# Antibody substitutions against a bacterial BolA family protein

The target was a bacterial transcriptional regulator of the BolA protein family.

Target sequence: MAMPAAEIEAMIRAALPDAIVEITDLAGDGDHYSARVVSQAFAGLTRVKQHKLVYDALGGRMGGQLHALQLTTSVPN

Starting antibody Fv, numbered sequentially along each chain: VH: EVQLVQSGAEVKKPGSSVKVSCKASGGTSFSINSSWVRQAPGQGLEWMGGIHLDSGTTNYAQKFQGRVTITADESTSTAYMELSSLRSEDTAVYYCARWTINILFVIQVSWGQGTLVTVSS VL: NFMLTQPHSVSESPGKTVTISCTRSSGNIVRNAVYWYQQRPGSAPTTVIYRNDKRPSGVPDRFSGSIDSSSNSASLTISGLKTEDEADYYCQSTDDSVNVKVFGGGTKLTVL

Predicted structure:
């Protein structure tokens, strides 16, 4: 059901070790989040492919333990 | 937009209980949670507790633990707050508030009109 | 548990800009979305900002919200002040550790 923000961060950083990750619980429900993720791994990728890297890092938990995640992805300066 | 209509004002004696209802209508968004917030005369907003509508899980402010019970009836789209062992300092306007979200992550927080509960002998 | 601290009152002249602060005492303000509510005398609160910086439908664009992670605070900014903006303003967030909603103490805005 609910998935803590810290767990989401840990899964993303395990897959993207250089990532800067900012997770916000949108409604205080542990079920709807936004995430801002900055990583060199996104360089040269379309937004769709960048988001796919983040979803893959979550190991198929989207739609199960993690109900909704709004993403913003970018490459470091 | 979700609209919330609360039950009418009540006058209660100390030691009794009050149960306030909050009926939701309208809107096409998914309801997430419902909260109860009170405001004593001349005071700020004070969160009492809430219920997560998908799990039925309740959370209460420590001040009200043991005196407040929050429930929801999804078939009627109605949330309830019951406060027991009333004291004069429980005289306040009681508001319900409801969070909804849509597929675009637009979140609405809708407020009921408030219910005045007066506790006097 | 954390607290949200707001100034007790602020005032400014019509047409000017006012900023109301909301400082979180512990933990990171970005972890939990901040909401802003307006309450006119004798009325129920209404929402003027959701998710830190977003306006509900019908709220004028002179209302804006922001987050400053370095000061661990949220701000509500009202530009082009009108006399109808005179109200009490509350910020609100959530404490995940105990699953409670936290309200600021409220700010009375006077438009002189």
């Amino acid at each position: 059901m609910a998935m803590p923000a810290a767990e989401i961060e840990a899964m993303i950083r395990a897959a993207l070790p250089d990532a800067i990750v900012e997770i916000t619980d949108l409604a205080g429900d542990g079920d709807h989040y936004s995430a801002r993720v900055v990583s060199q791994a996104f360089a040269g990728l379309t937004r769709v492919k960048q988001h796919k890297l983040v979803y893959d890092a979550l190991g198929g938990r989207m739609g199960g333990q993690l109900h909704a995640l709004q993403l913003t992805t970018s490459v470091p300066n | 937009e979700v609209q919330l209509v609360q039950s009418g004002a009540e006058v209660k004696k100390p030691g009794s209980s009050v149960k306030v209802s909050c009926k939701a209508s309208g809107g096409t968004s998914f309801s997430i949670n419902s909260s109860w917030v009170r405001q004593a005369p001349g005071q700020g907003l004070e969160w009492m507790g809430g219920i997560h509508l998908d799990s039925g899980t309740t959370n209460y402010a420590q001040k009200f633990q043991g005196r407040v019970t929050i429930t929801a009836d999804e078939s009627t789209s109605t949330a309830y707050m019951e406060l027991s062992s009333l004291r004069s300092e429980d005289t306040a306007v009681y508001y319900c508030a409801r969070w909804t979200i849509n597929i675009l992550f637009v979140i609405q927080v809708s407020w009921g009109q408030g219910t005045l509960v007066t506790v006097s002998s | 548990n954390f607290m949200l601290t707001q100034p007790h009152s602020v005032s400014e002249s019509p047409g000017k800009t006012v900023t109301i602060s909301c400082t979180r005492s512990s933990g990171n303000i970005v972890r939990n979305a901040v909401y802003w509510y307006q309450q006119r005398p004798g009325s129920a609160p209404t929402t003027v900002i959701y998710r830190n910086d977003k306006r509900p439908s019908g709220v004028p664009d002179r209302f804006s919200g922001s987050i400053d992670s370095s000061s661990n605070s949220a701000s509500l900014t009202i530009s082009g002040l009108k006399t109808e903006d005179e109200a009490d303003y509350y910020c609100q967030s959530t404490d995940d550790s105990v699953n409670v909603k936290v309200f600021g103490g409220g700010t009375k805005l006077t438009v002189l």

All structures and binding changes were computational predictions, not measurements.

## Round 1: VH F105L and VL V30G

The interaction made by the VH F105L and VL V30G variant was predicted to lose much of its strength against the starting design, which remained the reference. VH F105, in CDR-H3, had rested against target L26, A68, L69 and Q70. VL V30, in CDR-L1, had touched target E22 and made a backbone hydrogen bond to T24. The variant could not be placed reliably. Both substitutions removed nonpolar surface, a plausible cost, but their effects could not be separated.

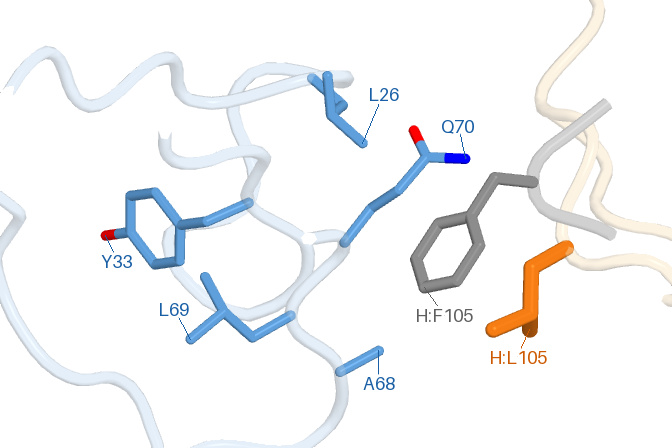
VH F105L, overlaid on the earlier pose, with the old side chain gray, the new one orange and target L26, Y33, A68, L69 and Q70 blue. Dashes in these pictures mark polar contacts in a single prediction; the discussion ignores those that don't recur across predictions.

## Round 2: VL K101R

In the VL K101R variant, the predicted interaction with the target was strengthened, and this became the reference. Like the lysine, the CDR-L3 arginine hydrogen-bonded to the backbone of target A27. Nearby, VL N99 gained a backbone hydrogen bond with target G28, and VL D96 no longer sat close to the similarly charged target D25. Arginine's broader array of donors may have held this target loop in a more favorable arrangement.

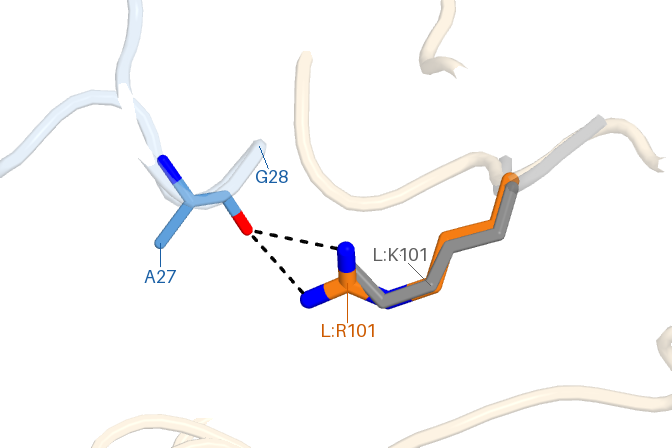
VL K101R with target A27 and G28.

## Round 3: VH I101N

Under VH I101N, the computed affinity fell sharply, and the reference was kept. The CDR-H3 isoleucine had lain against target H32, whereas the asparagine variant yielded no dependable structure of the complex. A polar amide was probably a poor replacement for a branched hydrocarbon beside the histidine ring, since burying an amide is costly without hydrogen-bond partners.

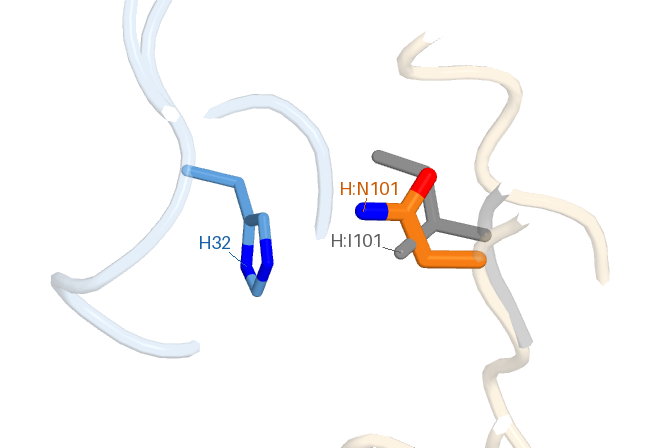
VH I101N, overlaid on the earlier pose, with target H32.

## Round 4: VL R101S

Under VL R101S, modelled binding to the target was far worse, so arginine stayed. It had donated a hydrogen bond to the backbone of target A27; with serine, the binding geometry became uncertain. Serine can also donate a hydrogen bond, but it was presumably too short to reach the same partner.

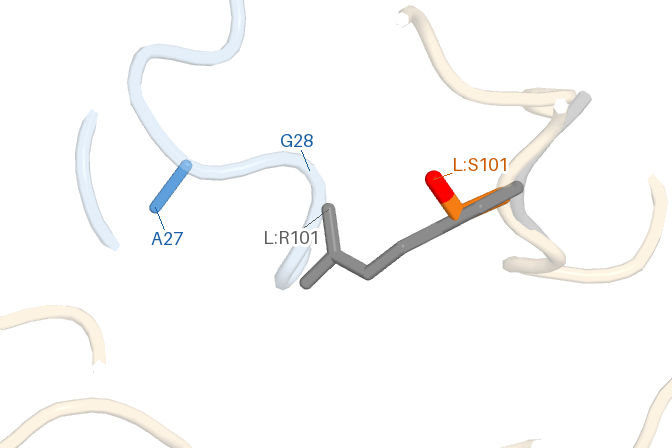
VL R101S with target A27 and G28.

## Round 5: VL R31K and VL R101W

Swapped into the reference, VL R31K and VL R101W severely impaired predicted binding, and neither was retained. VL R31, in CDR-L1, had formed a salt bridge with target E9 and paired with the backbone of D25, while VL R101 had bonded to target A27. No trustworthy pose emerged. Lysine kept the charge with less reach, and tryptophan replaced a flexible cation with a bulky ring, so either could have contributed.

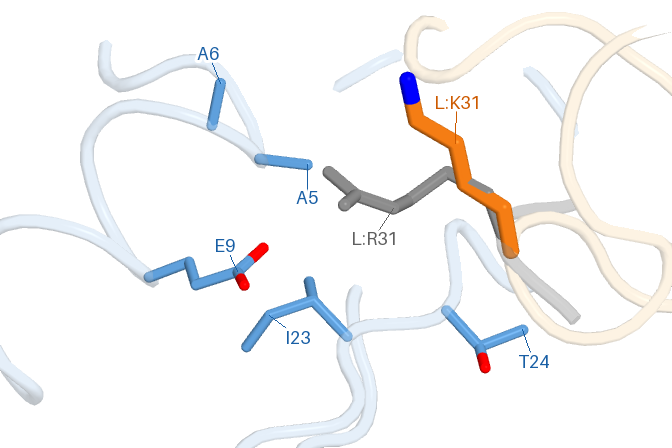
VL R31K, overlaid on the earlier pose, with target A5, A6, E9, I23 and T24.

## Round 6: VL R51K and VL V98I

The variant carrying VL R51K and VL V98I was expected to bind far less strongly than the reference and was set aside. VL R51, in CDR-L2, had leaned on target L26 and hydrogen-bonded to Q70, and VL V98, in CDR-L3, had touched target D29. The new contacts could not be established. Both substitutions were chemically conservative, yet shorter reach at one site or extra bulk at the other may have spoiled the fit.

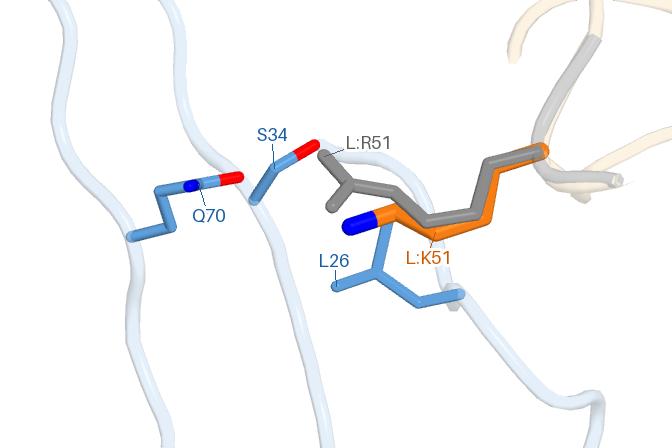
VL R51K, overlaid on the earlier pose, with target L26, S34 and Q70.

## Round 7: VL R51Q

The modelled interaction made by the VL R51Q variant lost strength against the reference, which kept its arginine. Glutamine still touched target L26 but made no hydrogen bond to Q70. The bond between VL N99 and target G28 also disappeared, and VL D96 again approached target D25. New packing of VH I107 on target A27 and VL R31 on target A5 did not compensate. Arginine's length and donor geometry seemed better suited to reaching Q70.

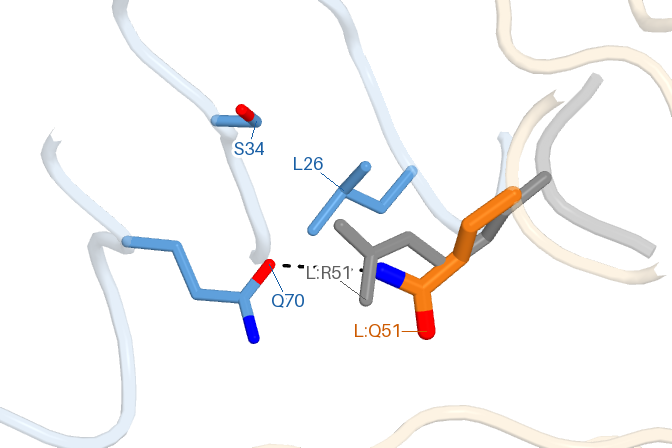
VL R51Q with target L26, S34 and Q70.

## Round 8: VH F30R

In the VH F30R variant, the computed interaction was strengthened, and the substitution was carried forward. The CDR-H1 phenylalanine had made no consistent target contact, whereas arginine hydrogen-bonded to target H32. VL R31 also gained packing on target A5, although VH I32 lost contact with target D29 and VL N99 lost its bond to target G28. The benefit probably came from giving an unused position a long side chain able to reach a polar partner.

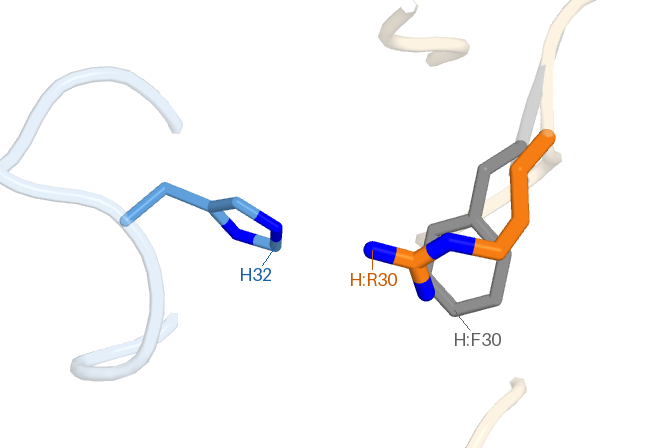
VH F30R with target H32.

## Round 9: VH W99V and VH I101S

Under VH W99V and VH I101S, the predicted affinity dropped steeply, leaving the reference unchanged. In CDR-H3, the tryptophan had covered target A27 and the isoleucine had met target H32. With both side chains shortened, the antibody had no well-defined position on the target. Lost packing was a likely cause, consistent with round 3, although the share due to each substitution remained unknown.

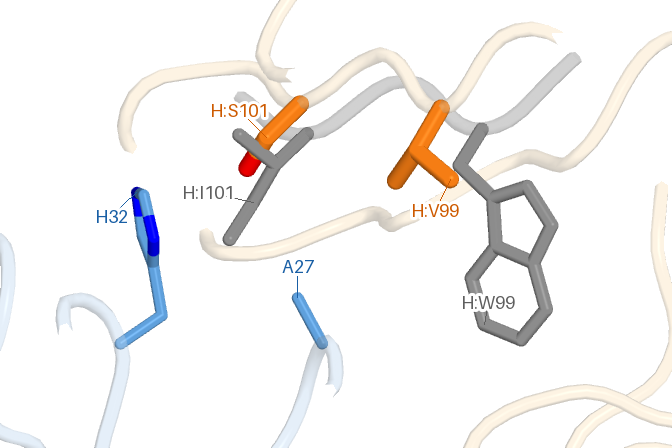
VH W99V and VH I101S with target A27 and H32.

## Round 10: VH N33I and VH I103D

Under VH N33I and VH I103D, predicted binding was better, and both entered the reference. In CDR-H1, VH I33 settled against target A27 and D29, where asparagine had made no lasting contact. VH position 103, in CDR-H3, had no steady partner on the target before or after. VL R101 gained a hydrogen bond to the backbone of target G28, while VH H52 lost one to target D31. The added packing offered the most direct explanation, but neither substitution was tested alone.

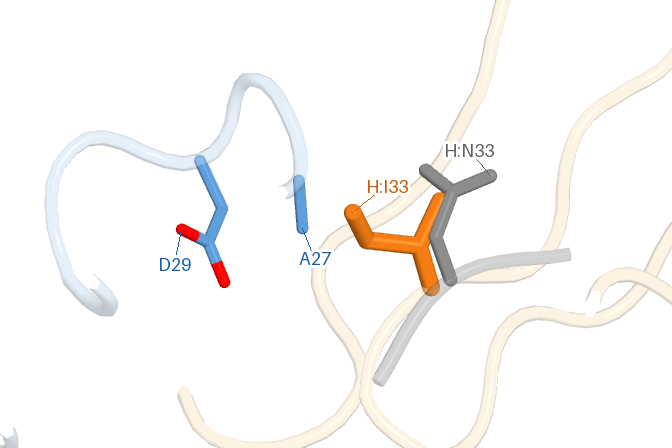
VH N33I with target A27 and D29.

## Round 11: VL Y35W

Introduced into the reference, VL Y35W greatly impaired modelled binding and was dropped. The CDR-L1 tyrosine had hydrogen-bonded to the backbone of target L26, which tryptophan only grazed. VL R101 also lost its bond to target G28. An aromatic ring alone was apparently insufficient: the larger indole lacked tyrosine's hydroxyl and carried its own donor in a different place.

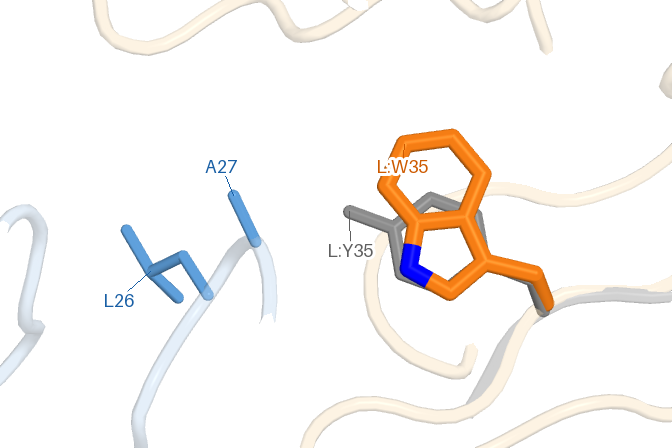
VL Y35W with target L26 and A27.

## Round 12: VL R101I

The VL R101I variant was predicted to bind much less strongly than the reference and was not kept. Arginine had hydrogen-bonded to the backbone of target A27 and G28, whereas isoleucine made no persistent contact. Together with the lysine and serine results, this suggested that the position needed a long, positively charged donor to reach the loop's carbonyl oxygens.

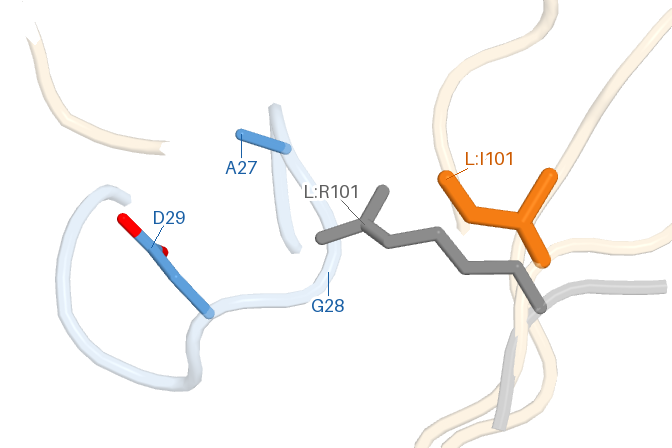
VL R101I with target A27, G28 and D29.

## Round 13: VH I33R

The computed interaction made by the VH I33R variant lost strength against the reference, so isoleucine remained. Its packing on target A27 and D29 gave way to glancing contacts with A27, G28 and D29. VL R101 lost its bond to target G28, although VH D54 was no longer close to the like charge of target D31. Arginine formed no salt bridge despite the nearby acid, suggesting that compact packing mattered more here than charge.

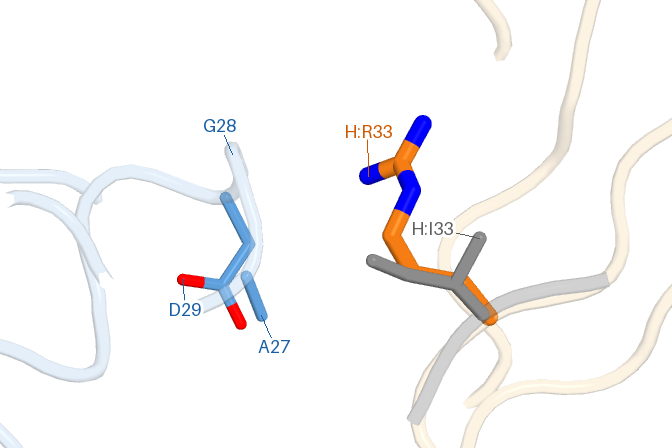
VH I33R with target A27, G28 and D29.

## Round 14: VH H52K

In the VH H52K variant, the predicted interaction was strengthened, making it the new reference. The CDR-H2 histidine had simply rested on target D29. Lysine hydrogen-bonded to that residue's backbone and formed a salt bridge with target D31. Its flexible chain and positive charge appeared to suit this acidic stretch well enough to outweigh the loss of the bond between VL R101 and target G28.

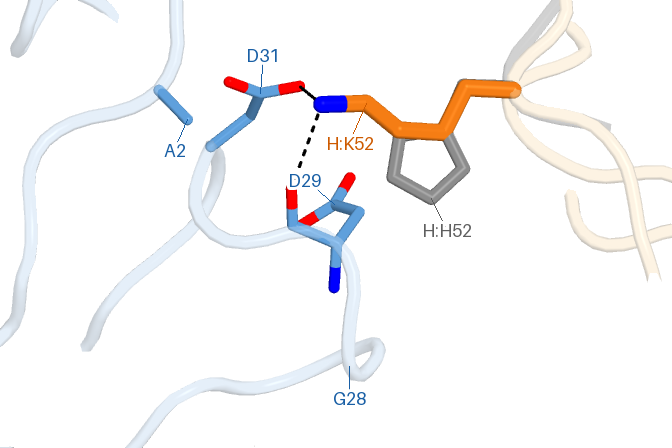
VH H52K with target A2, G28, D29 and D31.

## Round 15: VH I32K

Under VH I32K, the modelled affinity moved downward, and the reference stood. The CDR-H1 isoleucine had packed against target H32, but lysine scarcely reached it, and neighboring VH I33 lost contact with target A27. As in round 13, trading a branched hydrophobe for a long cation seemed to sacrifice packing without supplying a charge pair.

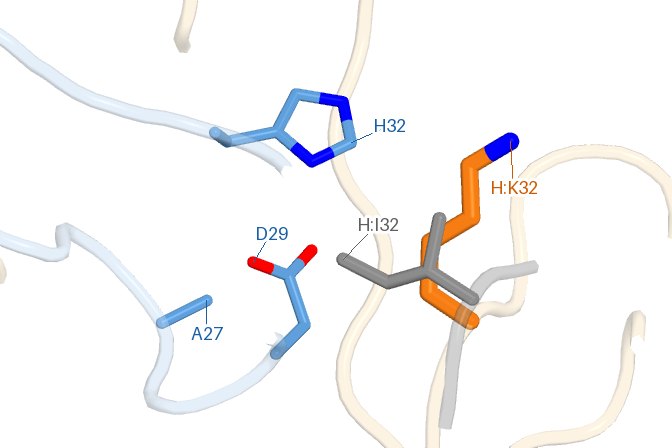
VH I32K with target A27, D29 and H32.

## Round 16: VH V106I

Under VH V106I, predicted binding was essentially unaffected, and the reference kept valine. Neither side chain at this CDR-H3 position made sustained contact with the target, which probably explained why an extra methylene group mattered so little.

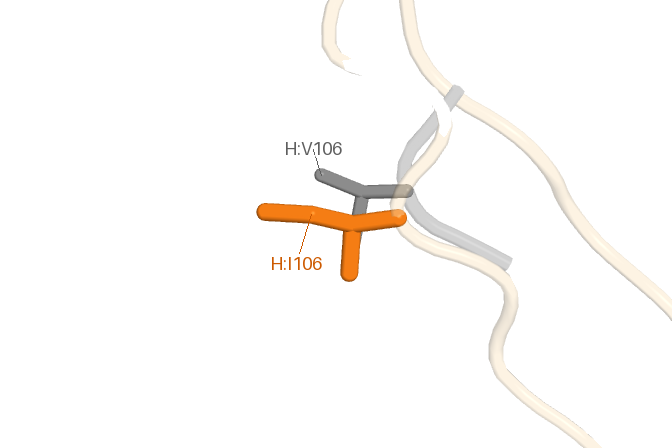
VH V106I, with no target residue near enough to be drawn.

## What the predictions favored

The best design was the reference from round 14, carrying VH F30R, N33I, H52K and I103D together with VL K101R. It was predicted to bind far better than the start, and its interface was modelled with confidence.

Final sequence: VH: EVQLVQSGAEVKKPGSSVKVSCKASGGTSRSIISSWVRQAPGQGLEWMGGIKLDSGTTNYAQKFQGRVTITADESTSTAYMELSSLRSEDTAVYYCARWTINDLFVIQVSWGQGTLVTVSS VL: NFMLTQPHSVSESPGKTVTISCTRSSGNIVRNAVYWYQQRPGSAPTTVIYRNDKRPSGVPDRFSGSIDSSSNSASLTISGLKTEDEADYYCQSTDDSVNVRVFGGGTKLTVL

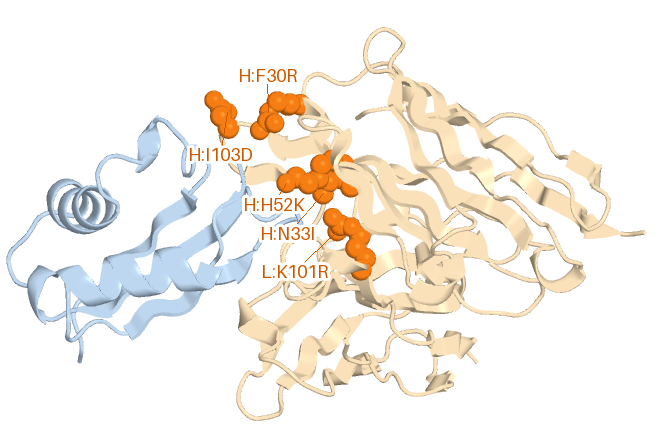
The final complex, with the target pale blue, the binder pale orange and the side chains that differed from the start as orange spheres.

The predictions favored a binder that gripped the target loop from L26 to D31 through both its backbone and its side chains. The backbone was best served by well-placed donors: tyrosine at VL 35 for target L26, arginine at VL 101 for target A27, and lysine at VH 52 for target D29, with a salt bridge to D31 as well. Around the loop, arginines at VH 30 and VL 51 reached target H32 and Q70, respectively.

Branched hydrophobic side chains were preferred at VH 32 and VH 101, against target H32, and at VH 33, against target A27 and D29. VH W99, VH F105 and VL V30 supplied further packing, and VL R31 paired with target E9, although these were changed only in pairs and their individual importance was less certain.

The changes to avoid were shortening or reshaping the hydrogen-bond donors and replacing packed hydrophobes with polar or charged residues. Although the loop was acidic, added positive charge improved predicted binding only where the new side chain found a specific partner.